Biochemist: The target is a cytochrome P460 domain-containing protein from a Planctomycetota bacterium.

Target sequence: MSEAVKVEMEIPDIEKMAHELWNKMQSENYHVNWKMWPGKEACYEGKEPHGAFLTTYVNTAAHEVIMQKKEKMPPGAIIIKENYMPDKNIASITVMHKIEGFAPDAFDWFWVKFAPNGKVMTEEKDGKTITLAGKVAGCIECHGKQTSNDYIFTSPLKLEHMY

Starting nanobody, numbered sequentially: EVQLQASGGGLVQPGGSLRLSCAASGITIRTLAMSWYRQAPGKQREVVATIRVNDYIYYQDSVEGRFTISRDMAKNTVYLQMNSLKPEDTAVYFCNAARRGGRLGQYWGQGTQVTVSS

A model of the two together, with the target as the first chain:
């Protein structure tokens, strides 16, 4: 009999993945070297639940989709939103990272909310500490309203009709 | 003309300290992100530390706790205090000044050699 090789799927180490993402962002000096979301200037006005002001950075893979209206972000796309308080201090940094196979039912987005120092933020809910990294239910619930736009609110990824 | 002049490198024994300086002229550092990069032979240039406009600071894991980035607005200068130096810190160190958001004017200083050897 050919042995049925049972490949045990390793449970994702969410904390390690978040730390690796943070290091990638910082080692690339994203706030200098990455482009901002086209059409969105630094410190543009935000809407709930994000900050009073926002700056949104994208890596090359994401930028190409936005510019070329390719409709869907490819694996490797990273979208970083710096969320500011009214005084322009950073309250949090929220990141979307497309990871092939990570969450097929939620368009493979890995979500994370970092404190300004790179610690993954948590929230207390019903006596449980919930880590804000991975398949984050609150992020998915809200952004899932944008399935036609790859879970993205910031701007359309498709060509639109013009008069 | 914008210039960044990096200085303060040298040869030091393991466990020693150095302070790098990067004096800017032709542009104020007040509105810029200031970074120190390093490049060891045969390796890619890497970010060591960054201080941003609103004083948010990043350190590479390997230097956190040992290195301190700071700046002096009156002297238009950024510093890197390097303590507890290790042979692995041997590299050419470069300062960088930049605005946010990609393809904008970045400015690079000349490198300064740091060698950590017994």

Structural biologist: Every structure and outcome here is predicted by computation, and none is measured.

Biochemist: What does T50G do in the binder's CDR2?

Structural biologist: It is expected to hurt. Thr50 only grazes the target's Asn29 and His31, but glycine keeps no steady contact, and binder Arg100 loses target Ala42 and Thr55. The threonine may help support the surrounding interface.

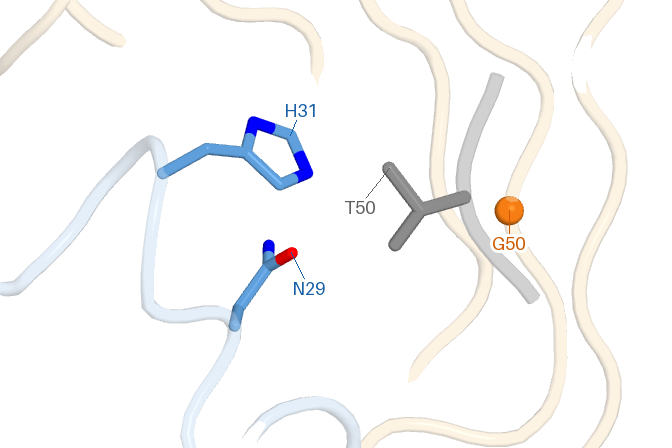
T50G near target Asn29 and His31, with the old side chain gray, the new one orange and target residues blue. The close-ups each come from a single predicted structure, whose polar contacts are dashed; only those that persist from model to model count as bonds in the text.

Biochemist: And T50E?

Structural biologist: That is expected to hurt badly. No reliable binding pose emerges, so there are no new contacts to interpret. Perhaps the position needs a compact side chain, with glycine too little and charged glutamate too much.

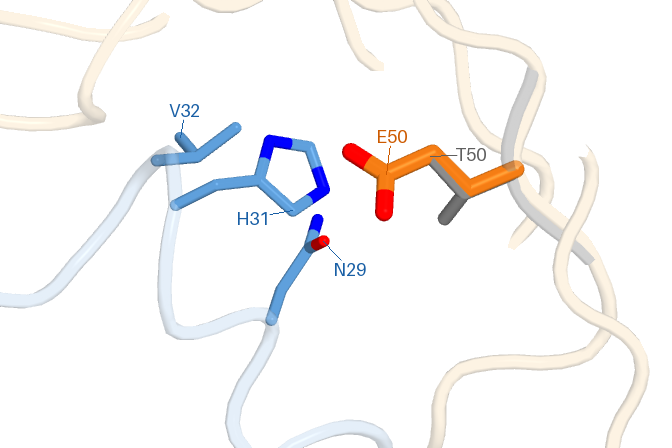
T50E laid onto the earlier design's pose, with target Asn29, His31 and Val32.

Biochemist: What about R103G in CDR3?

Structural biologist: This replacement is expected to help, and the variant becomes the running best. Neither residue holds steadily to the target, so contacts don't explain it. Glycine might let the loop settle more easily.

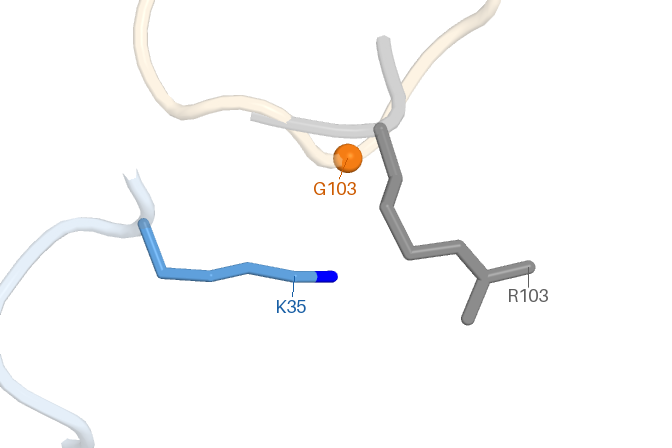
R103G with target Lys35.

Biochemist: How does A98L fare, also in CDR3?

Structural biologist: It is expected to hurt severely. Ala98 rests against the target's Val32, while the leucine variant cannot be placed with confidence. The space probably suits a methyl group and little more.

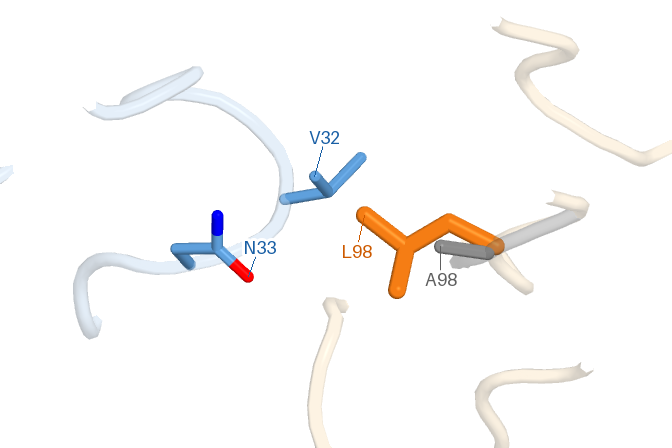
A98L laid onto the earlier design's pose, with target Val32 and Asn33.

Biochemist: What happens with T28D in CDR1?

Structural biologist: It is expected to make little difference and is not kept. Neither threonine nor aspartate engages the target steadily, so the added charge apparently has no partner.

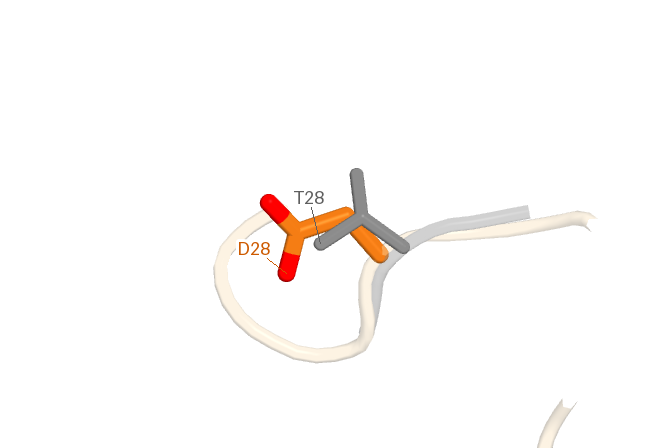
T28D, with no target residue close enough to draw.

Biochemist: Back in CDR3, what about G101I?

Structural biologist: Expect it to hurt greatly. Gly101 forms a backbone-to-backbone hydrogen bond with target His31, whereas isoleucine merely brushes His31, Met36 and Ala42. Binder Arg100 also loses target Ala42 and Thr55, although binder Asn54 gains a bond to target Asn89. A branched side chain probably obstructs the close approach that glycine allows.

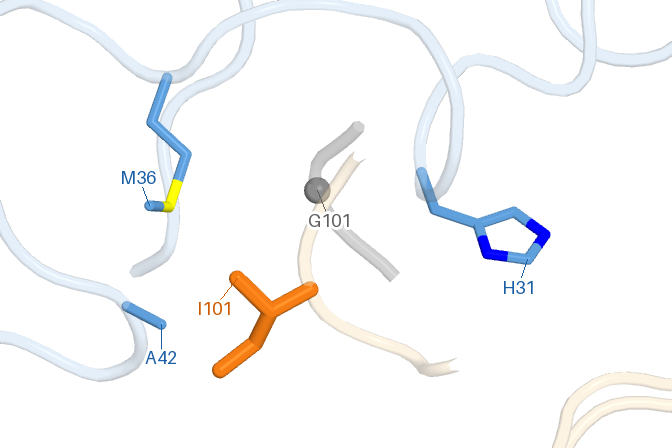
G101I with target His31, Met36 and Ala42, the old binder laid onto the new pose.

Biochemist: And A98S?

Structural biologist: Serine is expected to hurt. It still touches target Val32, so no lost contact accounts for this, but a hydroxyl may be a poor match for that hydrophobic neighbor. Together with leucine, it suggests a position that prefers something both small and nonpolar.

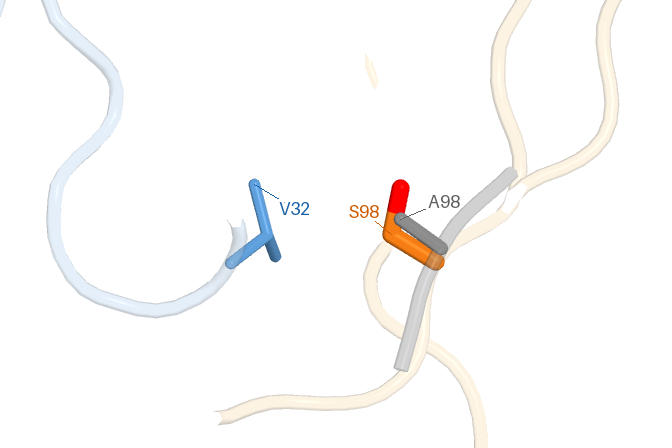
A98S with target Val32.

Biochemist: What does Y56F do in CDR2?

Structural biologist: It is expected to hurt. Tyr56 lies against the target's Ile90 and Pro116 and hydrogen-bonds to the Pro116 backbone. Phenylalanine keeps the packing and extends it to target Trp22 and Ile93, but has no hydroxyl for the bond. The extra hydrophobic contact apparently fails to compensate.

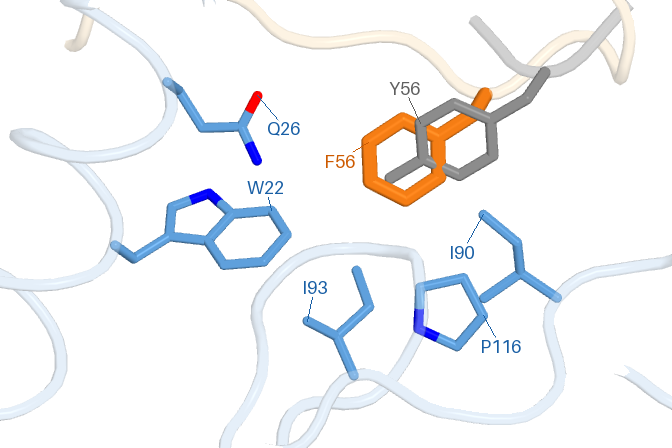
Y56F with target Trp22, Gln26, Ile90, Ile93 and Pro116.

Biochemist: And Y58W, in the same loop?

Structural biologist: Tryptophan is expected to help, so it joins R103G in the running best. Both rings lean on Gln26, in a target helix. The partner is unchanged, but the broader indole may cover it better.

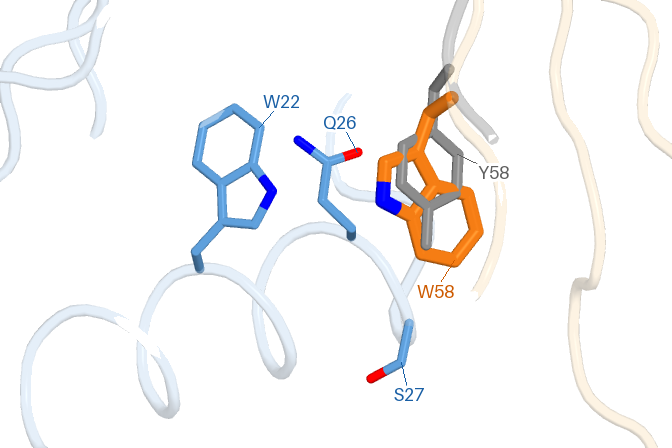
Y58W with target Trp22, Gln26 and Ser27.

Biochemist: How about R100P in CDR3?

Structural biologist: This one is expected to hurt. Arg100 lies along target His31 and Ala42 and hydrogen-bonds to Thr55, while proline only skims His31 and Val32. Binder Gly102 also loses its backbone bonds to target Val32 and Trp34, though CDR2 picks up some new bonds. Proline lacks arginine's reach and may also distort the loop.

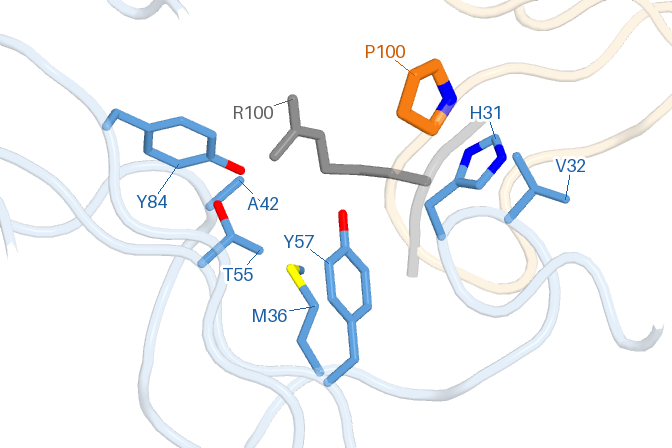
R100P with target His31, Val32, Met36, Ala42, Thr55, Tyr57 and Tyr84.

Biochemist: What about L104G, further along that loop?

Structural biologist: It is expected to leave binding much the same, and leucine stays. Neither residue makes a lasting contact with the target, so this side chain seems to matter little.

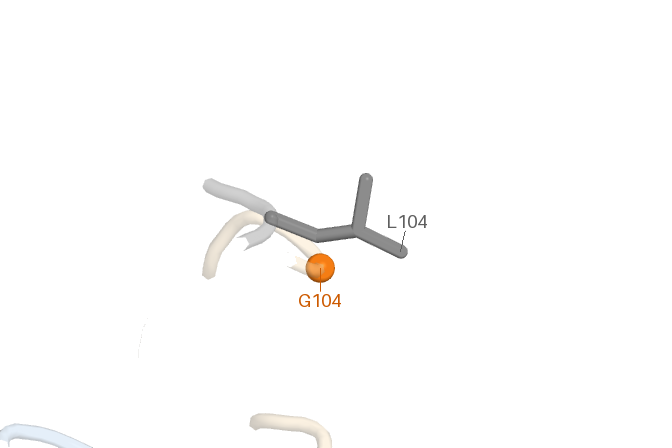
L104G, with no target residue close enough to draw.

Biochemist: And G102I?

Structural biologist: It is expected to hurt a great deal. Gly102 pairs its backbone with those of target Val32 and Trp34, and isoleucine retains just a glancing touch on Val32. Binder Arg100 loses target Ala42 and Thr55 too, and new CDR2 hydrogen bonds do not make up for it. The pairing probably needs glycine's small size or flexibility.

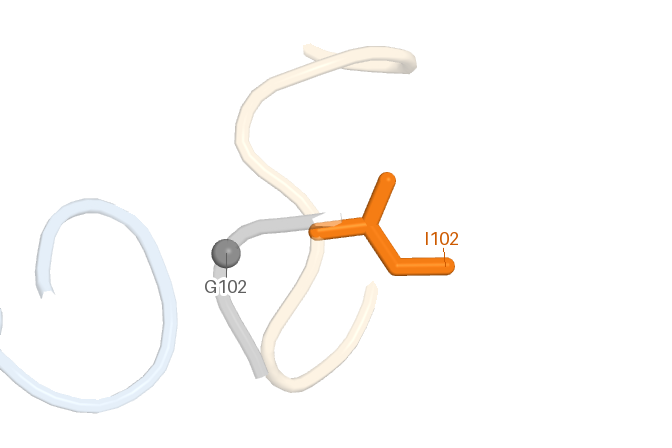
G102I, the old binder laid onto the new pose, with no target residue close enough to draw.

Biochemist: What does G102D do at that position?

Structural biologist: Aspartate is expected to hurt as well, though less than isoleucine. It forms a salt bridge with target Lys35, but the backbone bonds to Val32 and Trp34 again disappear. The charge pair may soften the loss without replacing those bonds.

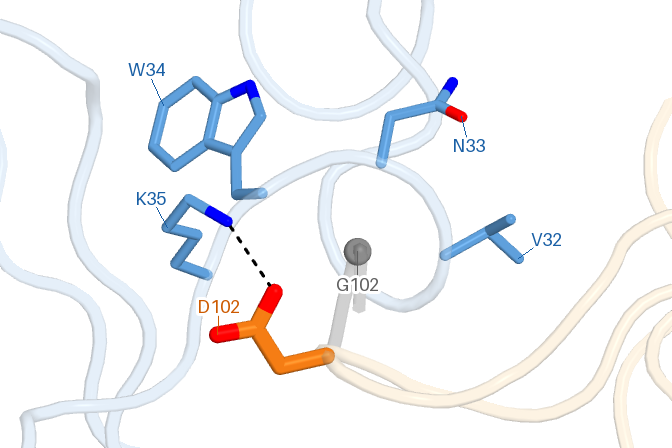
G102D with target Val32, Asn33, Trp34 and Lys35.

Biochemist: How does R52L fare in CDR2?

Structural biologist: It is expected to hurt sharply. Arg52 rests on and hydrogen-bonds to target His31, and forms a salt bridge with Glu82. Leucine keeps only the packing, and binder Tyr56 slips off target Pro116. A long, positively charged side chain seems to anchor this region.

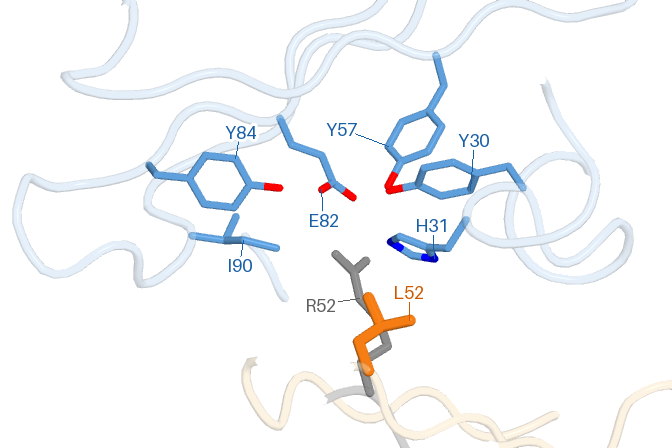
R52L with target Tyr30, His31, Tyr57, Glu82, Tyr84 and Ile90.

Biochemist: And R100Q?

Structural biologist: The replacement is expected to hurt. Glutamine finds a hydrogen bond to target Tyr57 but gives up arginine's contacts with His31, Ala42 and Thr55. As with proline, a shorter, uncharged residue apparently cannot span the same surface.

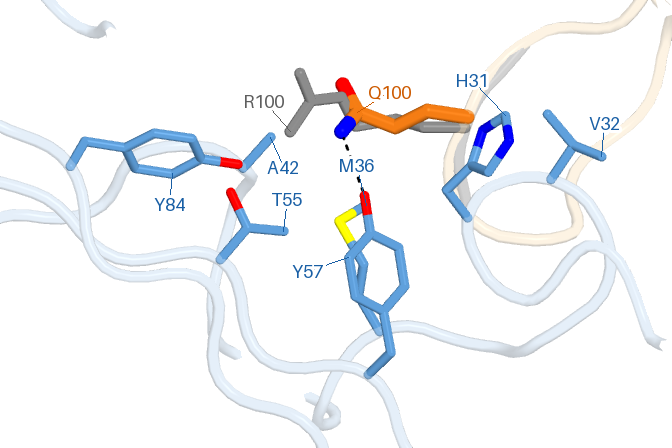
R100Q with target His31, Val32, Met36, Ala42, Thr55, Tyr57 and Tyr84.

Biochemist: What about V53S in CDR2?

Structural biologist: Serine is expected to help and enters the running best. Neither residue has a steady hold on the target, but neighboring binder Arg52 gains a hydrogen bond to target Tyr30. The effect may be indirect, although that bond also appears in some poorer variants and cannot be the whole explanation.

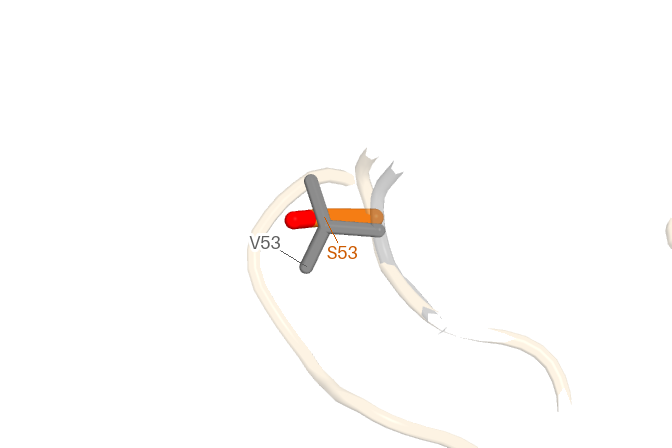
V53S, with no target residue close enough to draw.

Biochemist: Which design is best overall?

Structural biologist: The one carrying V53S/Y58W/R103G, which is predicted to bind far better than the start, with a confidently modelled interface.

Final sequence: EVQLQASGGGLVQPGGSLRLSCAASGITIRTLAMSWYRQAPGKQREVVATIRSNDYIWYQDSVEGRFTISRDMAKNTVYLQMNSLKPEDTAVYFCNAARRGGGLGQYWGQGTQVTVSS

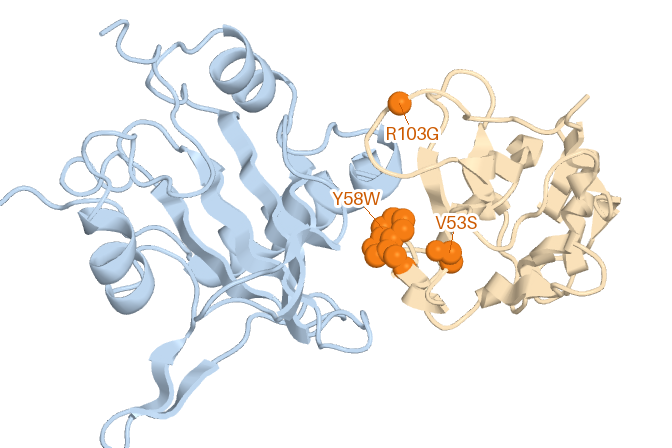
The whole final complex, with the target pale blue, the binder pale orange and side chains that differ from the start as orange spheres.

Biochemist: So what does this target want from a binder?

Structural biologist: The predictions favor a CDR3 that hugs the target from His31 to Trp34. That means glycines at binder positions 101 and 102 for backbone pairing, a small nonpolar Ala98 against target Val32, and a long Arg100 reaching target Ala42 and Thr55.

In CDR2 they favor compact Thr50, Arg52 for the salt bridge to target Glu82, Tyr56 with its hydroxyl at the target's Pro116 backbone, and the broad ring of Trp58 on target Gln26. Binder Ser35 and Tyr37 hydrogen-bond to target Asn29, Asp61 to target His19, and Gln106 to target Val32 and Asn33, though no variant tests these. Without steady contacts of their own, Ser53 and Gly103 are also favored.

The predictions argue against bulk at binder positions 98, 101 and 102, shortening Arg52 or Arg100, and trading established hydrogen bonds for extra hydrophobic contact or a new charge pair.